User: How does a binder grip a site made mostly of loops, where nonpolar side chains lie among charged ones? My target is a DUF7282 domain-containing protein from Halomonas, and the binder is a 74-residue minibinder.

Target sequence: MMLRYSLAAAALTFGLAGTAAAQSLEVSAQSAGDTATVDAVDVDEAAFVVVHESDAEGNIVAPASIGHAAVAAGVETAIRIPLEREVTAGERLFVMLHRDSGEPGVYEFGPGSVDVDPPMIREGKPVVRPVPVQ

Starting binder: QKFTKKEAVKVAKKILKERPDISEQDFDDAMTRILYKNVAPSGGGFNDFVELMAEVFEEYKKVQKKVEKERAKQ

Backbone model:
């Protein structure tokens, strides 16, 4: 008698499973070379995907960066980012989302210009992924 | 060094007092514009900026809980 019309029927209702985060950023280890790749970005506004270097202590180097790509609101995948230099195995990069808050599609954040296209912040934190170069 | 933790929280509280229903995005944008001025053109101070943003976001969460609670009563 007991066993159980237990909860099996309820377990298969999936309409409320978590929606994709509006600020997801998926990045794998990078190959050496002059191009970074980003697996996927899901943003709720126009943004930039930006590649920052690391310093000798392994901390992010900002506001300077070595490459960027514009992304539209929504999901974009397989994003290629040309870099201003070759990166080599053993380096550590930081891939960060920035808002597109200045001229649309024009990345203006950098040394001396830090109040336009600032880091995208969610829940009080930058949306960023550290990744190794292999 | 433009903003200390205490000063950043004071600014956040002032904004939240004036705009208690501010969206998370508008709050983060406003605080980013204010606090990122601590970051030197060389990048010095970026980690401090990150810590300050986390601190002021705690104030945002407190106010947002109050706003949502009041809204649910209506």
């Amino acid at each position: 008698m007991m066993l159980r019309y237990s909860l099996a029927a309820a377990a298969l209702t999936f309409g409320l499973a978590g929606t994709a985060a509006a600020q997801s950023l998926e990045v794998s280890a990078q190959s050496a070379g002059d191009t970074a790749t980003v697996d996927a970005v899901d943003v709720d506004e126009a943004a930039f995907v930006v590649v920052h270097e690391s310093d000798a202590e392994g901390n992010i180097v900002a506001p300077a960066s070595i490459g960027h790509a514009a992304v539209a609101a929504g999901v974009e995948t397989a994003i290629r980012i040309p870099l201003e230099r070759e990166v080599t195995a053993g380096e550590r990069l930081f891939v960060m989302l920035h808002r597109d808050s200045g001229e649309p599609g024009v990345y203006e954040f950098g040394p001396g210009s830090v109040d336009v296209d600032p880091p995208m912040i969610r829940e009080g934190k930058p949306v960023v992924r550290p990744v190794p170069v292999q | 060094q433009k903003f200390t933790k205490k000063e950043a929280v004071k600014v956040a509280k002032k904004i939240l007092k004036e705009r208690p229903d501010i969206s998370e995005q508008d709050f983060d944008d406003a605080m980013t514009r204010i606090l990122y001025k601590n970051v030197a053109p060389s990048g010095g101070g970026f980690n401090d900026f990150v810590e300050l943003m986390a601190e002021v976001f705690e104030e945002y969460k407190k106010v947002q809980k109050k706003v949502e609670k009041e809204r649910a009563k209506q």

Reply: It has to cover nonpolar surface while leaving charged groups either water or a partner. The structures and binding changes discussed here all come from computation, with nothing measured at the bench.

On the binder's helix 2, D28 rests against target I121, T32 against target P118, and Y36 against target F109, V114 and P119. Binder E24 and Q25 hydrogen-bond to the target's E123 backbone and E45, respectively, and binder D29 forms a salt bridge with target R99. Helix 3 contributes the nonpolar side chains of F46, F49, V50, M53 and F57. Each candidate is an edit of the best binder so far, the incumbent, and is compared with it.

User: Can F57→V be regarded as beneficial for engaging the target?

Reply: No, it is predicted to be inconsequential, so the incumbent stays. On helix 3, F57 lies against target E123 and G124, while valine reaches only G124. Binder E24 loses its hydrogen bond, and binder F46 gains contact with target P126. These changes may offset each other.

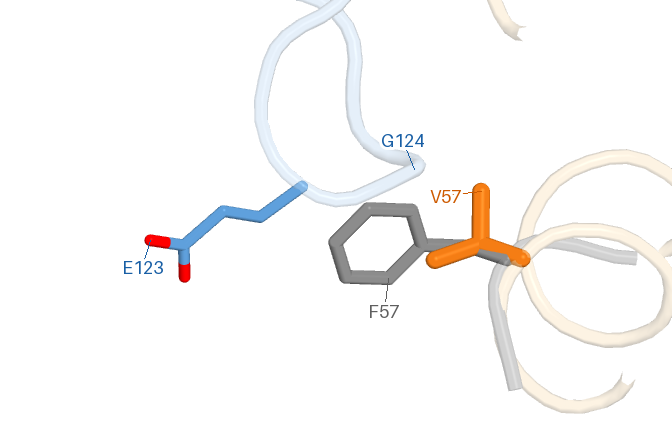
F57→V beside target E123 and G124, with the old side chain gray, the new one orange and target residues blue. Here and below, any dashes link polar atoms that lie close in one sampled model; the text follows the consensus of the predictions, so the two can differ.

User: Does M53→Y tend to improve or spoil binding?

Reply: It tends to spoil predicted binding, and is dropped. M53, on helix 3, rests against target I121, but the tyrosine candidate cannot be placed reliably on the target. A rigid ring may not fit where flexible methionine does.

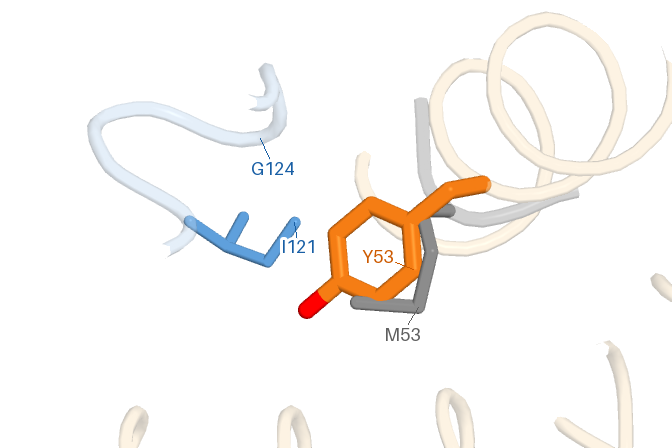
M53→Y with target I121 and G124.

User: Will the target be bound less tightly after N47→Y?

Reply: Yes, less tightly, according to the prediction, so N47 stays. This helix 3 asparagine only grazes target N59, and with tyrosine there is no dependable bound structure. The added bulk may be at fault, though so faint a contact explains little.

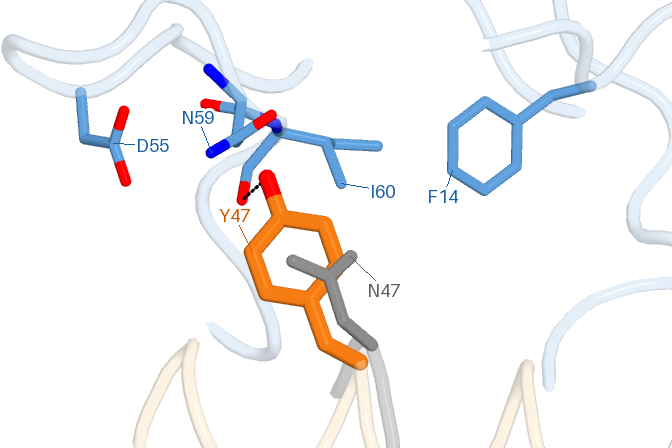
N47→Y with target F14, D55, N59 and I60.

User: Does M53→A confer improved recognition of the target?

Reply: No, computed recognition is essentially unaffected, and M53 is retained. Alanine gives up target I121 and only brushes G124. Elsewhere, binder K37 gains a salt bridge with target D115, and binder F46 reaches target P126. Position 53 appears to tolerate a small side chain better than a large ring.

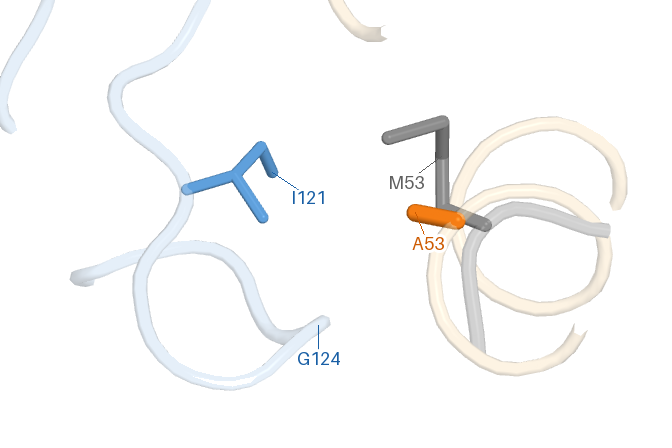
M53→A with target I121 and G124.

User: Is F46→L beneficial for engaging the target?

Reply: No, it is predicted to be detrimental, and is set aside. From helix 3, F46 nestles among target I60, A62, M96 and P119. Leucine is also nonpolar, yet yields no trustworthy binding arrangement, suggesting that this patch needs the ring's size or flat shape.

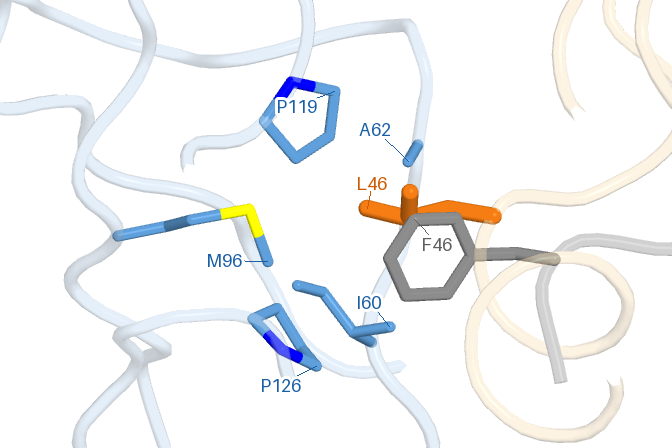
F46→L with target I60, A62, M96, P119 and P126.

User: Is A40→Y likely to improve binding or spoil it?

Reply: It improves modelled binding, and this candidate becomes the incumbent. On helix 2, both alanine and tyrosine merely skim target P63, while binder Y36 loses its contact with target P119. The contacts do not explain the gain.

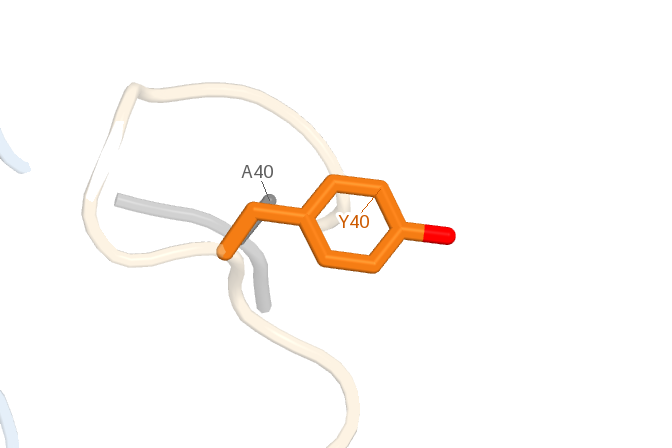
A40→Y, with no target residue near enough to be drawn.

User: Will the target be held less tightly after F46→V?

Reply: Yes, far less tightly in the prediction, so F46 stays. In the incumbent, its ring touches target I60, A62, M96, P119 and P126, whereas the valine candidate has no reliable placement. Valine is shorter than leucine and probably leaves even more of this nonpolar patch uncovered.

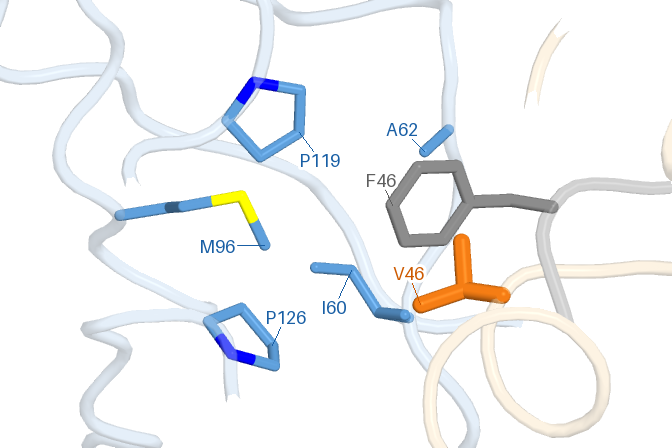
F46→V with target I60, A62, M96, P119 and P126.

User: Does D28→S give better recognition of the target?

Reply: Yes, predicted recognition improves, and S28 joins Y40 in the incumbent. Both aspartate and serine lie against target I121 from helix 2. Binder K37 gains a salt bridge with target D115, binder Y40 settles onto target P63, and binder N47 hydrogen-bonds to target N59, although binder Q25 loses its bond to target E45. A small, neutral side chain may suit the neighbouring isoleucine better than a carboxylate, which is costly to shield from water.

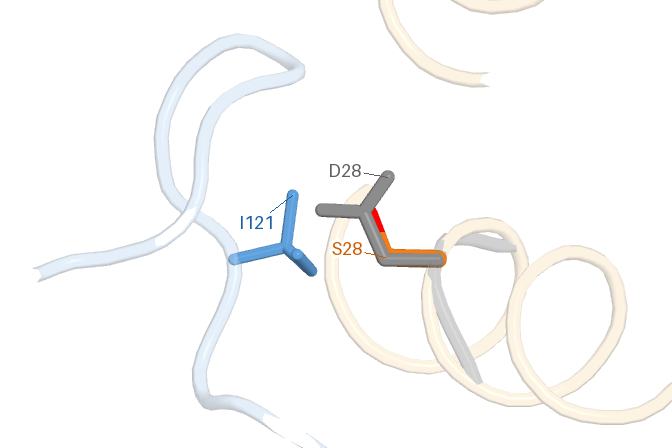
An overlay of D28→S beside target I121.

User: Can Q25→R be counted as beneficial?

Reply: No, it is computed to be inconsequential, and is not kept. Here Q25, on helix 2, leans on target R99. Arginine forms salt bridges with target D44 and E45, but also lies against positively charged R99. Attraction and repulsion plausibly cancel.

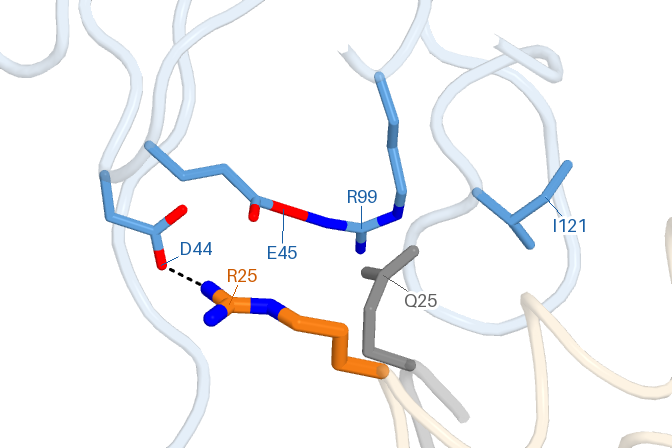
Q25→R with target D44, E45, R99 and I121.

User: Does T32→V tend to help or harm binding?

Reply: It tends to harm predicted binding, so T32 remains. This helix 2 threonine touches target P118, and valine touches both P118 and I121. The two are similar in size, so the lost hydroxyl may matter, but the contacts show no clear cause.

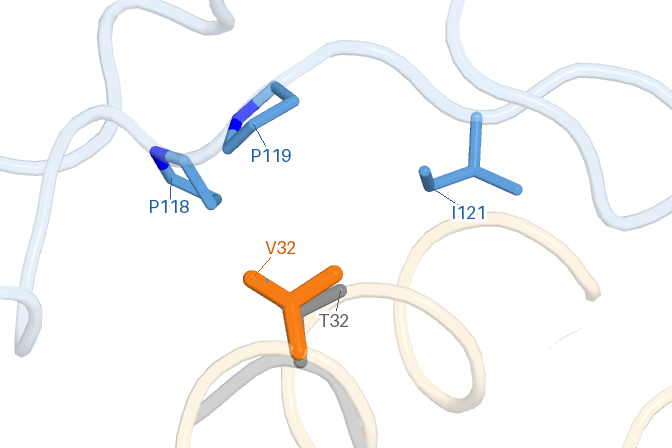
T32→V with target P118, P119 and I121.

User: Will K37→N loosen the hold on the target?

Reply: Yes, the hold is expected to loosen, and K37 is kept. From helix 2, lysine lies along target V114 and pairs with target D115. The shorter, neutral asparagine hardly reaches either. Binder Y40 gains packing and a hydrogen bond to the backbone at target A62, apparently too little to replace lysine's reach and charge.

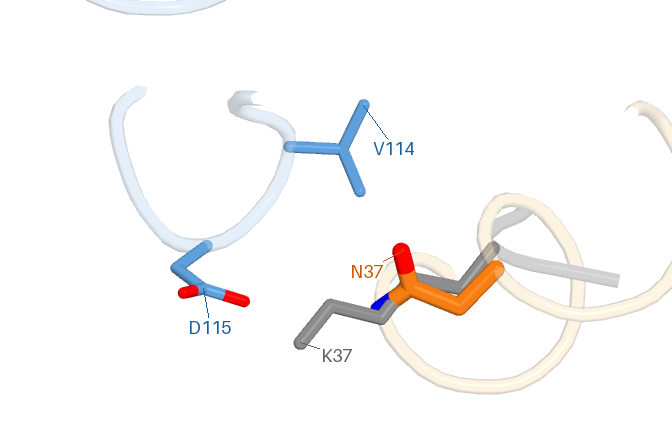
K37→N with target V114 and D115.

User: Does T32→I confer improved recognition?

Reply: No, modelled recognition worsens, and the incumbent stands. Isoleucine keeps threonine's contact with target P118 and adds I121, while binder M53 loses contact with target G124. As with valine, touching more nonpolar surface from here brings no advantage.

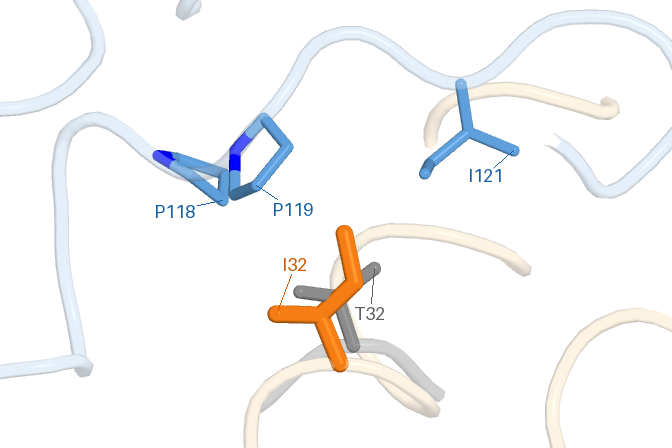
T32→I with target P118, P119 and I121.

User: Can S28→M be regarded as beneficial for engagement?

Reply: No, the prediction makes it detrimental, so S28 stays. Serine sits against target I121, while methionine only skims I121 and G124. The salt bridge from binder K37 disappears, as do the contacts of binder Y40 with target P63 and binder M53 with target G124. Neutrality alone seems insufficient here, as a long side chain may nudge the binder out of position.

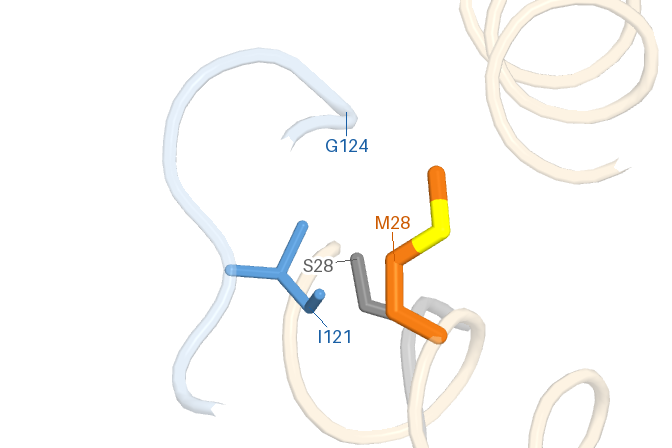
S28→M with target I121 and G124.

User: Does Y36→L tend to improve or spoil binding?

Reply: It improves predicted binding greatly, and L36 joins S28 and Y40 in the incumbent. On helix 2, leucine meets target F109 and V114 just as tyrosine does, while binder Q25 comes away from target R99. A compact side chain without a hydroxyl may fit this nonpolar spot better, though the contacts alone do not account for so large a gain.

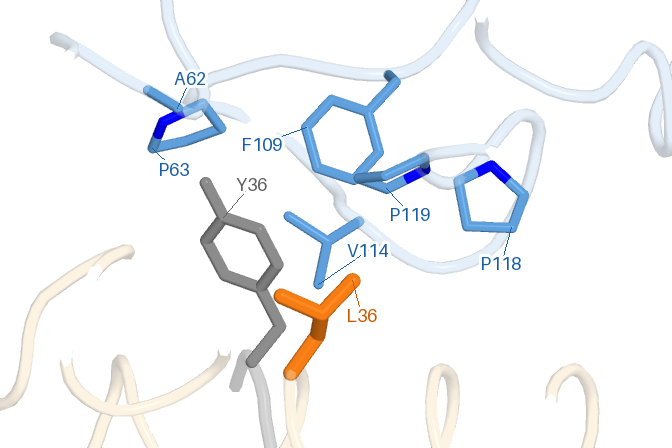
Y36→L with target A62, P63, F109, V114, P118 and P119.

User: With L36 in place, will the target be bound less tightly after Q25→R?

Reply: No, about equally tightly as modelled, so Q25 remains. Its hydrogen bond to target E45, present again in this incumbent, gives way to a salt bridge, and binder Y40 gains a hydrogen bond to the backbone of target A62. Arginine again sits near target R99, whose like charge may erase any benefit.

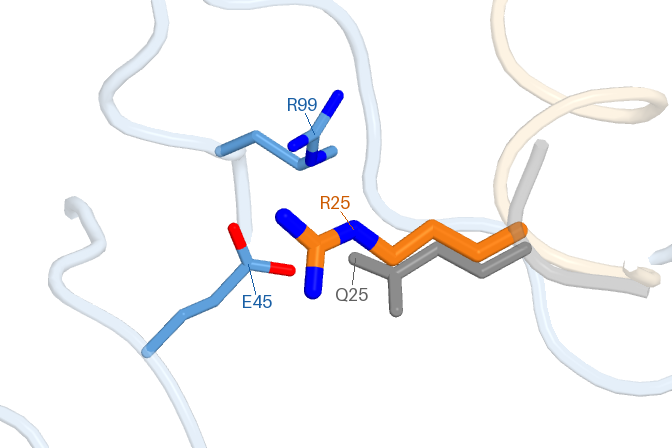
Q25→R with target E45 and R99.

User: Does L36→K improve recognition of the target?

Reply: No, predicted recognition worsens sharply, and L36 is retained. Leucine covers target F109 and V114, while lysine gives no credible bound structure. Burying a charge against those nonpolar side chains is probably costly, even with target D115 nearby.

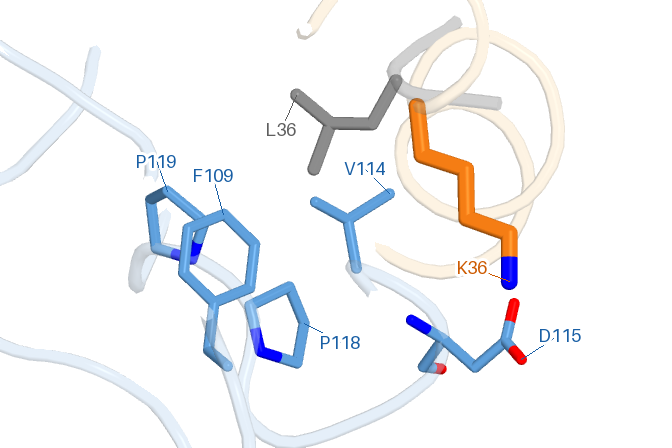
An overlay of L36→K with target F109, V114, D115, P118 and P119.

User: Is T32→V beneficial in the present incumbent?

Reply: No, here it is predicted to be inconsequential, and T32 stays. Valine again adds target I121 to the contact with P118. The same edit is unfavorable in the earlier incumbent with Y36, so its cost may depend on the residue a helical turn away.

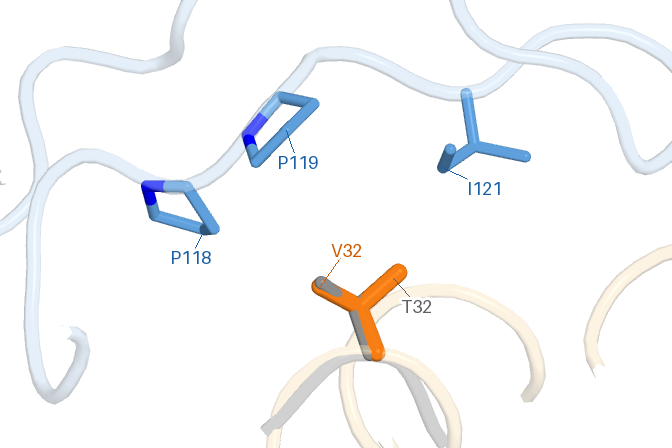
T32→V with target P118, P119 and I121.

User: Is Y40→L likely to improve binding or spoil it?

Reply: It seems to do neither in the prediction, so Y40 is kept. Tyrosine now rests on target P63 and V114. Leucine keeps only P63, while binder Q25 regains contact with target R99. An aromatic ring appears unnecessary at position 40 in this setting.

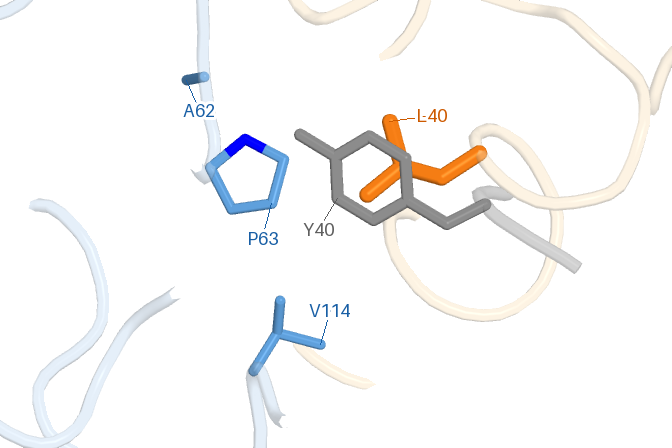
Y40→L with target A62, P63 and V114.

User: Will the target be bound less tightly after V50→R?

Reply: No, computed binding is about as tight, and the incumbent is unchanged. Either side chain meets target P126 from helix 3, arginine perhaps through the nonpolar stretch below its charged tip. Binder Y40 gains contact with target A62, and binder N47 with target N59, without a net benefit.

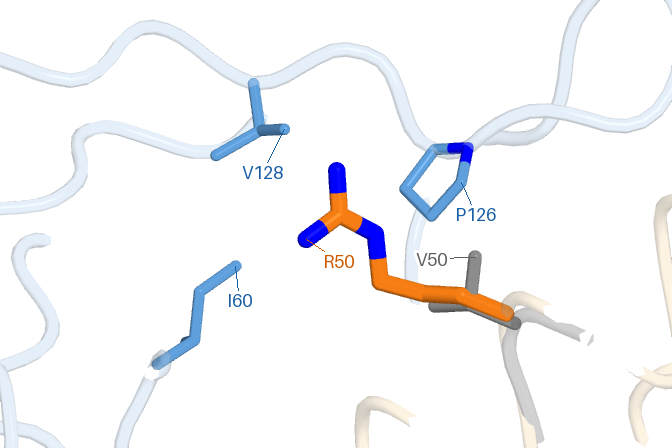
V50→R with target I60, P126 and V128.

User: Which candidate ranks best overall?

Reply: The one carrying A40→Y, D28→S and Y36→L, all on helix 2. Its predicted binding is far better than that of the starting binder, and its interface is modelled with confidence.

Its sequence: QKFTKKEAVKVAKKILKERPDISEQDFSDAMTRILLKNVYPSGGGFNDFVELMAEVFEEYKKVQKKVEKERAKQ

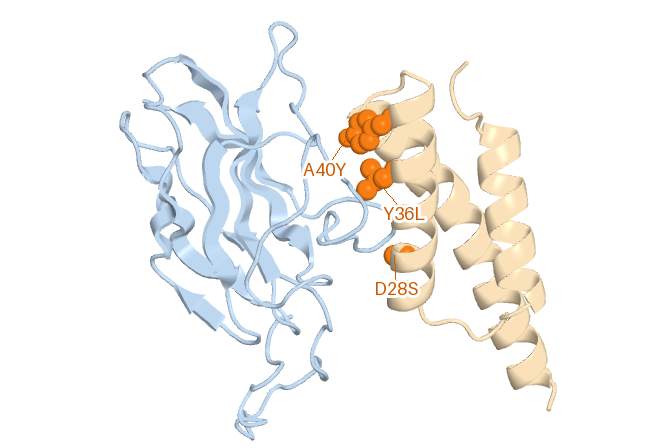
The whole final complex, with the target pale blue, the binder pale orange and the side chains changed by D28→S, Y36→L and A40→Y as orange spheres.

User: What does this target want from a binder?

Reply: The predictions favor a nonpolar core with carefully sized side chains. Binder position 46 does best with phenylalanine, against target I60, A62, M96, P119 and P126. Position 36 prefers leucine to tyrosine against target F109 and V114, and position 28 prefers small, neutral serine beside target I121. Around these, the predictions favor lysine at 37 to pair with target D115, threonine at 32 against target P118, and tyrosine or leucine at 40 over target P63.

There is more freedom elsewhere on the binder, where arginine at 25 or 50, alanine at 53 and valine at 57 each leave predicted binding about level.

Above all, the predictions argue against shrinking binder F46 or putting lysine at 36. They also disfavor aspartate or methionine at 28, asparagine at 37, tyrosine at 47 or 53, and isoleucine at 32, where valine is neutral at best. An added contact or salt bridge is no guarantee of better predicted binding, so each side chain's size and charge should be weighed against all its neighbours.